# Nanobody design against a ribose ABC transporter permease

The starting design was a 124-residue nanobody (VHH), modelled against a ribose ABC transporter permease from Gammaproteobacteria, possibly just one domain of it. Binding was never measured; all structures and outcomes here are computed predictions.

Target: MIVELGAGLGPITTHATQRMHPESRIIAIERDPDLAAYARQAAPRALVISGDAADVAAILADQAIDRVDVIVNGLPTPSLPHEIKRRIFDWMATLPGPVMMSQLTVMPWVYLPMYRHLFERVDFDLVLANVPPGGIYHCHGLREGYAAWL

Starting nanobody: QVQLVESGGGLVQAGGSLRLSCAASERTLSRNNIGWFRQAPGKEREFVAAIYILHNFIDYADSVKGRFTISRDNNKNTISLQMNSLKPEDTAVYYCAANRPGTITDVAKYWEHWGQGTQVTVSS

Structure prediction before any mutation:
Amino acid sequence: MIVELGAGLGPITTHATQRMHPESRIIAIERDPDLAAYARQAAPRALVISGDAADVAAILADQAIDRVDVIVNGLPTPSLPHEIKRRIFDWMATLPGPVMMSQLTVMPWVYLPMYRHLFERVDFDLVLANVPPGGIYHCHGLREGYAAWL
Amino acid sequence: QVQLVESGGGLVQAGGSLRLSCAASERTLSRNNIGWFRQAPGKEREFVAAIYILHNFIDYADSVKGRFTISRDNNKNTISLQMNSLKPEDTAVYYCAANRPGTITDVAKYWEHWGQGTQVTVSS
Repeated sequence: MIVELGAGLGPITTHATQRMHPESRIIAIERDPDLAAYARQAAPRALVISGDAADVAAILADQAIDRVDVIVNGLPTPSLPHEIKRRIFDWMATLPGPVMMSQLTVMPWVYLPMYRHLFERVDFDLVLANVPPGGIYHCHGLREGYAAWL
Repeated sequence: QVQLVESGGGLVQAGGSLRLSCAASERTLSRNNIGWFRQAPGKEREFVAAIYILHNFIDYADSVKGRFTISRDNNKNTISLQMNSLKPEDTAVYYCAANRPGTITDVAKYWEHWGQGTQVTVSS
């Protein structure tokens, strides 16, 4: 089960549905209803919900989703209001089993210390094809003391 | 192949200083994150300090920040840990470790290469 936060126009949503195992599922949450509608049309295999990512726990419960293997985070986590970050990370802390959060960033060097303090391990992939260059932080093992670093 | 050999351990009185050295095999320092861990009797290995090469980022455990300094000499393939204001709680076996450059972690199980360790004993 893949959960995408902040799908936008669905570029990652579309790519994932084309490459994921036929039995895999993706739910994408997008706050802007026009962007959500576009993403829904672009990625028909995905369940696209128009909603706030801070409500992710309630959205998943409504869909009877109780297992998450991967979180694709398209939100600008460092810039989010503290309460929004707290609700998302509190939800993440409740998830059973190992979960990987893949955090997209356009500032690949700037916020690495933050994610290192939130998670036990961060694997970094640089995406050089972008202008400016972007990156992905693959984060594992949310720390018990994460709230102090939000 | 990555090889790491620590030296410079010993007995020192509280408030004293020691300088640990880690001799690394050729090109290890330019191709790996390098760090120091320590293990007190009956405890897990704990993070002390690291240099993460892709980001030129140096990090310290809160318990040693301001007292310990990690540095490297790429020409000599050595990493040093200068330990000042030592406390009895710093008594441990100190290990040099190396890890692939894309992985940022202070958790010992994710580090790939280890030295044999050197004993540091701080007496009161």

Numbering is sequential along each chain and follows no antibody scheme. The binder's CDR3 lay along a target strand running from Glu120 to Asp125, with binder Gly102 and Ile104 making backbone hydrogen bonds to target Phe124 and Val122. CDR2 rested against the helical residues Trp109, Leu112 and Pro113 of the target. Binder Asp59 formed a salt bridge with target Arg116, and binder Asp106 with Arg116 and Arg143.

Step 1. With T103I/Y110F, the binder was predicted to hold the target far more loosely. In CDR3, Thr103 had hydrogen-bonded to target Asp123, and both it and Tyr110 had rested on target Arg121. The variant could not be placed reliably. Each change removed a hydroxyl, and the loss of the bond to Asp123 is one plausible cause.

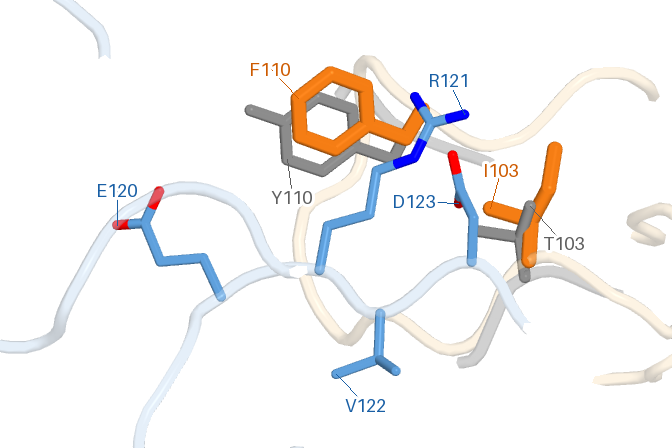
T103I/Y110F near target Arg121 and Asp123, with old side chains in gray, new ones in orange and target residues in blue. Dashes in these pictures mark polar contacts in a single prediction; some don't hold up in repeat predictions, and the text doesn't count them.

Step 2. The takeaway for D106T/Y110Q was that predicted binding deteriorated sharply. No dependable pose emerged. Neutral threonine could not replace the salt bridges from Asp106 to target Arg116 and Arg143, and glutamine offered no ring to lay against target Arg121. Either could have been responsible.

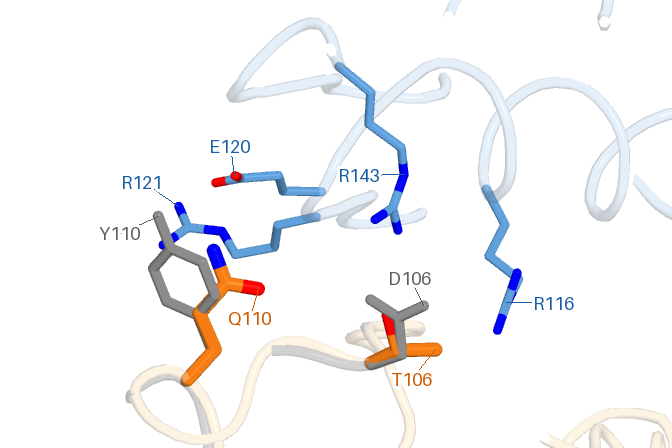
D106T/Y110Q with target Arg116, Arg121 and Arg143.

Step 3. Following I104S/D106E, the complex showed essentially unchanged binding in the model. Glu106 kept the salt bridges to the target arginines. Ser104 gave up isoleucine's contact with target Leu112, but kept the backbone pairing with Val122 and added a hydrogen bond to Arg116. Binder Tyr110 gained a hydrogen bond to target Glu120, while binder Phe57 left target Pro113. Gains and losses may have cancelled, and the starting design remained the running best.

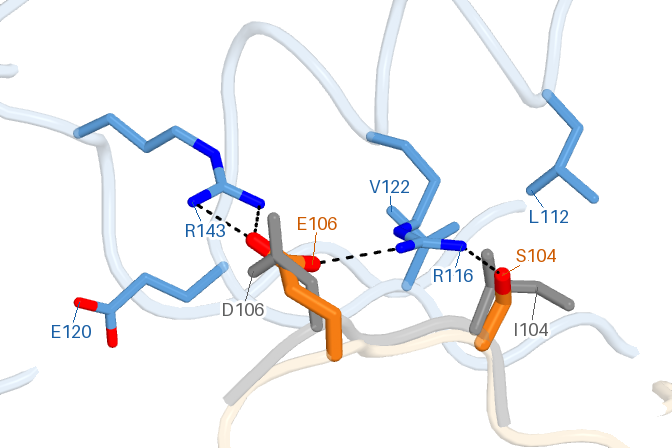
I104S/D106E with target Leu112, Arg116, Val122 and Arg143.

Step 4. In silico, H55Q/E112D left affinity about where it was. Gln55 in CDR2 covered target Trp109 and Leu112 as histidine had, suggesting that this contact did not require a ring. Binder position 112 had no lasting target contact with either side chain. Neither change was kept.

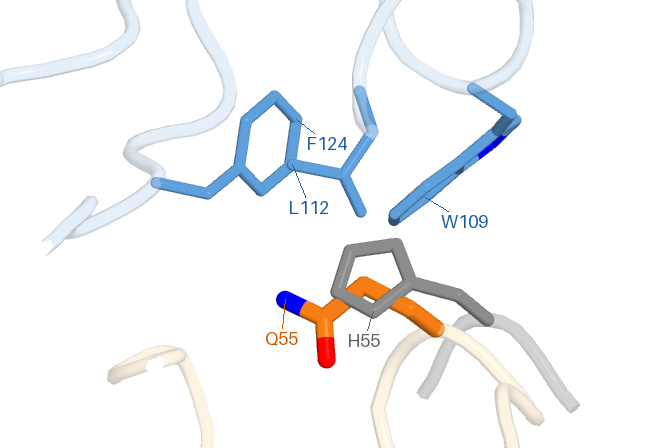
H55Q with target Trp109, Leu112 and Phe124.

Step 5. In this model, F57Y/G102K/V107K appeared to leave the binder better at binding the target. Tyr57 retained the contact with target Pro113 and also reached Leu112. Lys102 preserved glycine's backbone bond to target Phe124 and added a salt bridge to Asp125. Lys107 lay against target Glu120 as valine had, though close to the like charge of Arg143. The new salt bridge is an appealing explanation, but no change was tested alone. This variant became the running best.

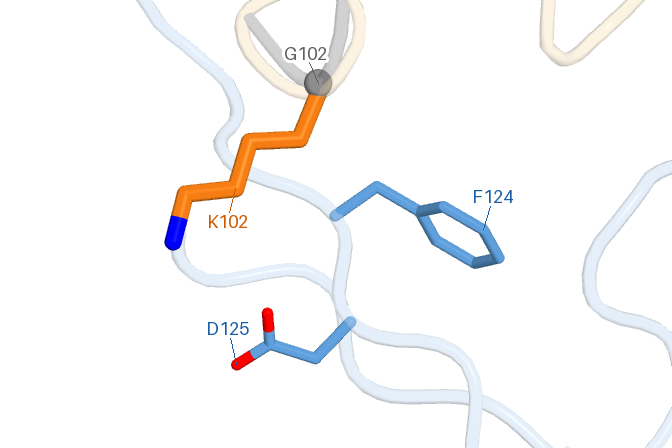
G102K with target Phe124 and Asp125.

Step 6. I104T/T105Y gave a binder expected to grip the target much more weakly, and its position was uncertain. Ile104 had sat against target Leu112 and Arg116, while Thr105 had bonded to the backbone of target Glu120 and touched Arg121. Because a small polar residue at 104 had been tolerated in step 3, suspicion falls more on the bulky tyrosine at 105.

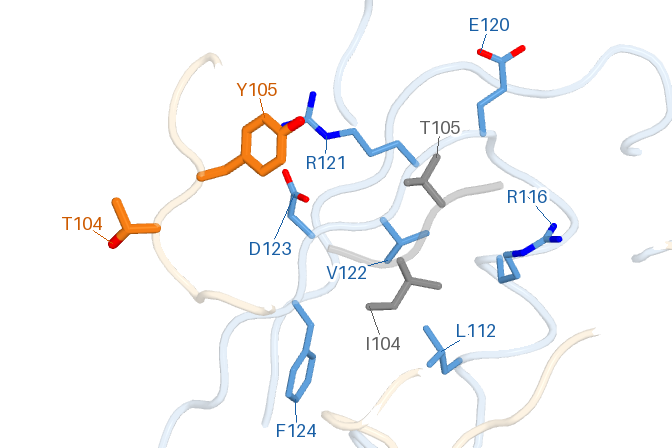
I104T/T105Y with target Leu112, Arg116, Glu120 and Arg121.

Step 7. For H55M/T103F, the upshot was a steep fall in predicted binding. In the running best, His55 touched target Trp109, Leu112 and Phe124; methionine kept these and added Pro108. Phe103, however, lost threonine's contact with target Arg121 and merely leaned on Asp123 without a hydrogen bond. Putting a nonpolar ring beside that carboxylate seems the likelier source of the damage.

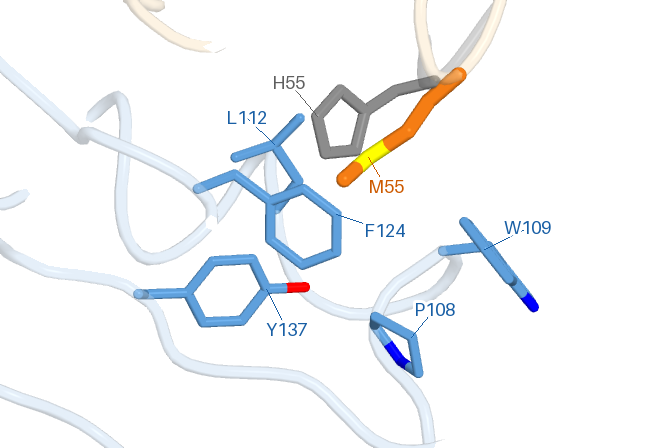
H55M with target Pro108, Trp109, Leu112 and Phe124.

Step 8. After Y57V/Y110I, modelled binding was severely impaired, and the complex had no trustworthy arrangement. Binder Tyr57 had covered target Leu112 and Pro113, and binder Tyr110 had lain on target Arg121. Shorter, branched side chains may have been unable to reach the surfaces that the rings had covered.

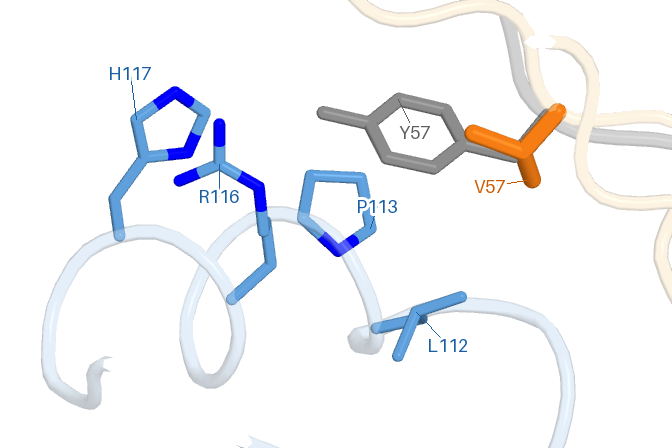
Y57V with target Leu112, Pro113 and Arg116.

Step 9. By calculation, Y52E/D106L/Y110L lowered affinity greatly. Binder Tyr52 had only grazed target Arg116, but the other changes removed the charge facing Arg116 and Arg143 and the ring on Arg121. Without a credible pose, the effects could not be separated. The new acid at 52 did not rescue the variant.

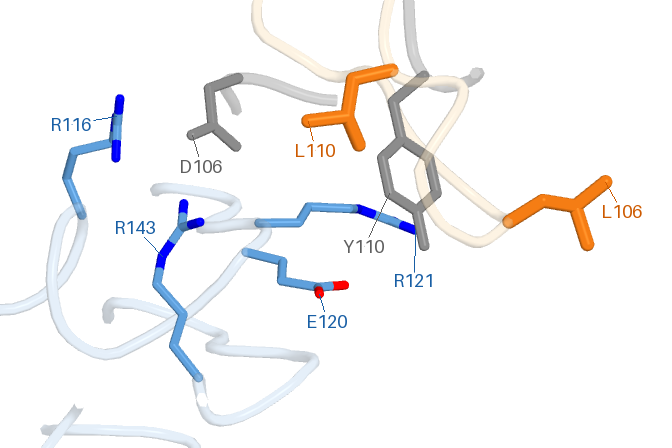
D106L/Y110L with target Arg116, Arg121 and Arg143.

Step 10. D59Q/D106Y appeared to make the modelled binder far worse at binding, with no clear placement on the target. Both aspartates had formed salt bridges with target Arg116, and Asp106 also with Arg143. Neutral replacements probably left this positive patch without suitable partners.

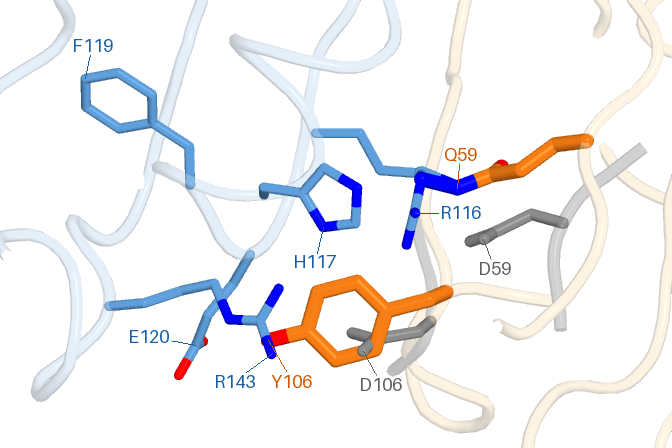
D59Q/D106Y with target Arg116 and Arg143.

Step 11. With I104F/D106W, the predicted hold on the target was much looser, and no pose could be relied on. Large rings replaced the isoleucine lying against target Leu112 and Arg116 and the acid serving Arg116 and Arg143. Crowding and lost charge pairing could both have contributed.

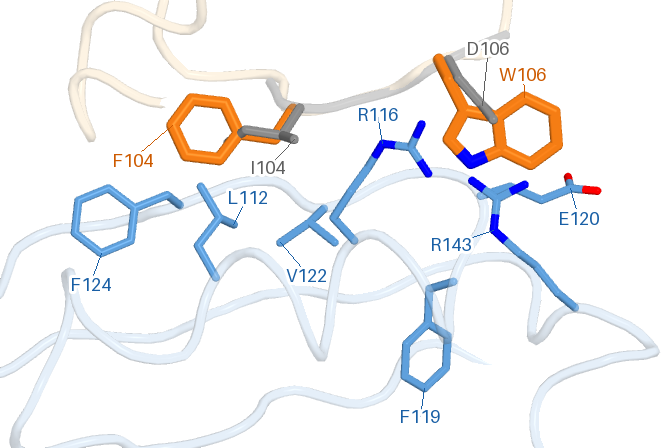
I104F/D106W with target Leu112, Arg116, Val122 and Arg143.

Step 12. The result for K107R/Y110D was that computed binding deteriorated. Arg107 added a salt bridge to the existing contact with target Glu120, and Asp110 formed one with target Arg121, where tyrosine had simply packed. Binder Thr103 and Ile104 also gained packing on target Asp123 and Val122, respectively. However, binder Arg107 and Arg100 now both sat near the positive Arg121. That repulsion, or the missing tyrosine ring, may have outweighed the gains.

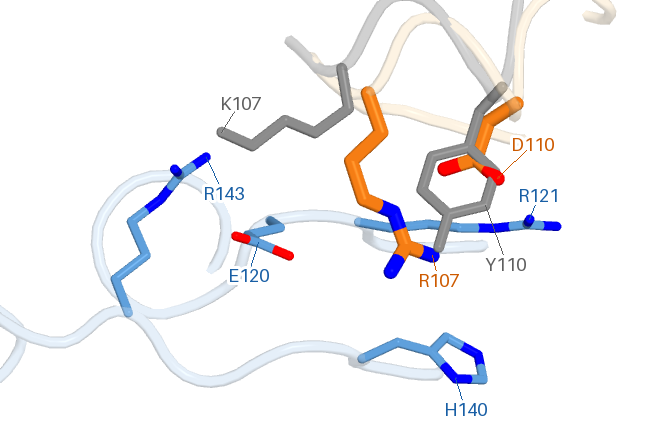
K107R/Y110D with target Glu120, Arg121 and Arg143.

Step 13. Following K102G/D106W, the complex showed badly impaired binding in the prediction and no convincing pose. Returning to glycine removed the side chain that had paired with target Asp125. The starting design had docked with Gly102, however, so replacing the acid that faced target Arg116 and Arg143 was probably the greater problem.

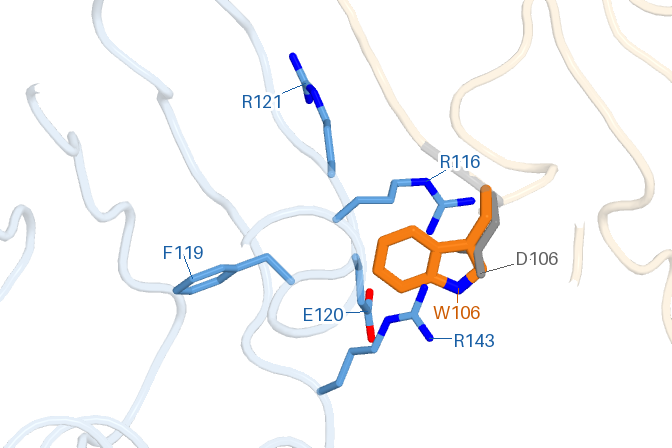
D106W with target Arg116 and Arg143.

Step 14. In silico, Y52G/T103A reduced affinity drastically, leaving the binder's placement unresolved. Alanine could not reproduce the hydrogen bond from Thr103 to target Asp123, in keeping with steps 1 and 7. Although binder Tyr52 had only brushed target Arg116, glycine there might also have loosened CDR2.

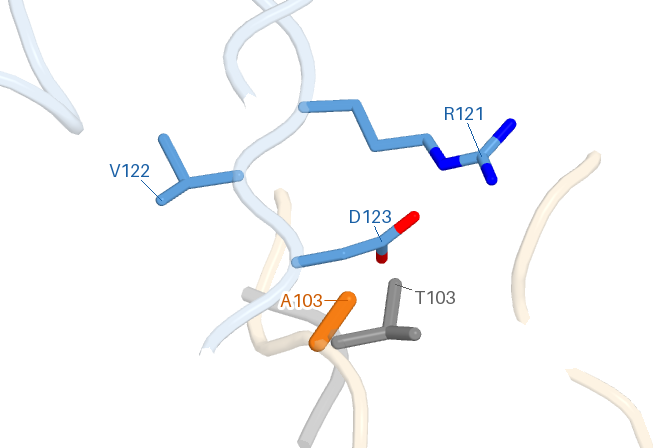
T103A with target Arg121, Val122 and Asp123.

Step 15. In the model, L54I/H55F appeared to make the binder better at engaging the target. Binder position 54 exchanged a backbone hydrogen bond to target Trp109 for packing on Phe124. Phe55 kept histidine's contacts with target Trp109 and Phe124 and traded Leu112 for Pro108, while binder Tyr57 gained contact with target Arg116. A more hydrophobic CDR2 tip plausibly suited this nonpolar patch. Both changes passed into the running best.

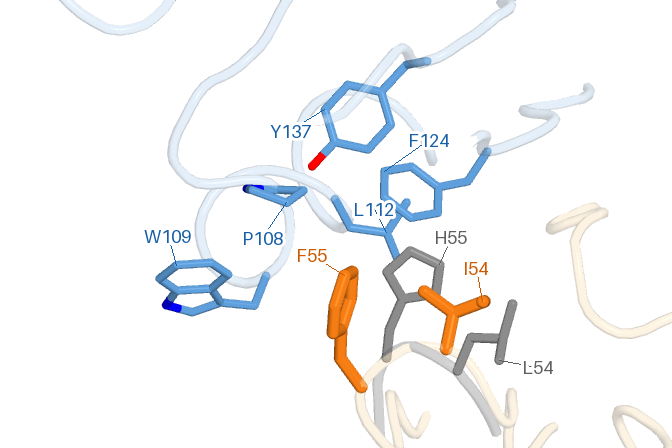
L54I/H55F with target Pro108, Trp109, Leu112 and Phe124.

Step 16. With I54V/E112D, the binder was predicted to hold the target more tightly. Val54 rested on target Phe124 as isoleucine had, binder position 112 still made no steady contact, and binder Tyr57 lost its contact with target Arg116. These contacts do not explain the gain. E112D had been part of a neutral pair in step 4, which points only weakly to the valine. Both changes were kept.

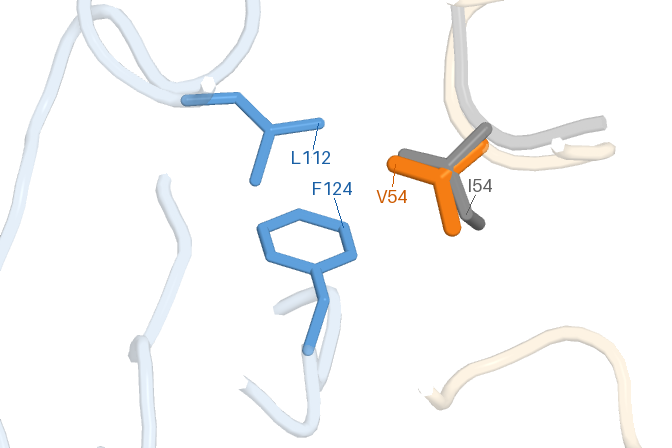
I54V with target Leu112 and Phe124.

The design from step 16 was the best overall, carrying L54V/H55F/F57Y/G102K/V107K/E112D. Its predicted binding was far better than that of the start, although confidence in the modelled interface was only moderate.

Final nanobody: QVQLVESGGGLVQAGGSLRLSCAASERTLSRNNIGWFRQAPGKEREFVAAIYIVFNYIDYADSVKGRFTISRDNNKNTISLQMNSLKPEDTAVYYCAANRPKTITDKAKYWDHWGQGTQVTVSS

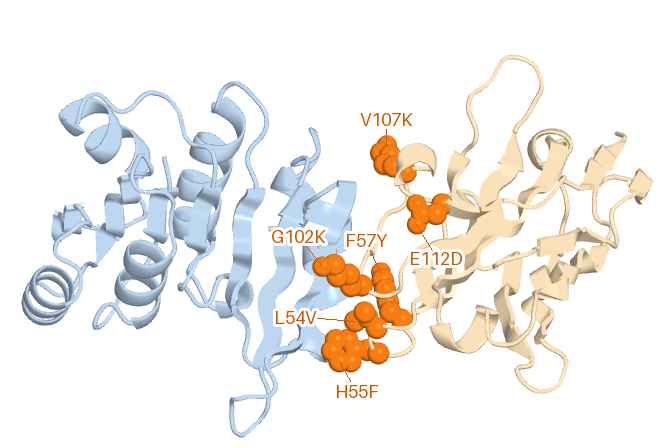
The whole final complex, with the target in pale blue, the binder in pale orange and side chains that differ from the start as orange spheres.

Because changes always came in groups, the preferences at single positions are inferences. The predictions favored a CDR3 paired backbone to backbone with target Val122 and Phe124. Along it, they favored lysine at binder 102 for target Asp125, threonine at 103 for Asp123, and threonine at 105 for the Glu120 backbone. Position 104 carried isoleucine and accepted serine alongside D106E. The target's Arg116 and Arg143 called for an acid at binder 106, either aspartate or glutamate, with binder Asp59 also serving Arg116. Tyrosine at binder 110 suited target Arg121. In CDR2, the predictions favored a small branched residue at 54 and aromatic rings at 55 and 57, covering target Pro108, Trp109, Leu112, Pro113 and Phe124.

The predictions argued against neutral residues at binder 106 and nonpolar ones at 103. More tentatively, they argued against bulky rings at 104 or 105, replacing Tyr110, and extra positive charge beside target Arg121.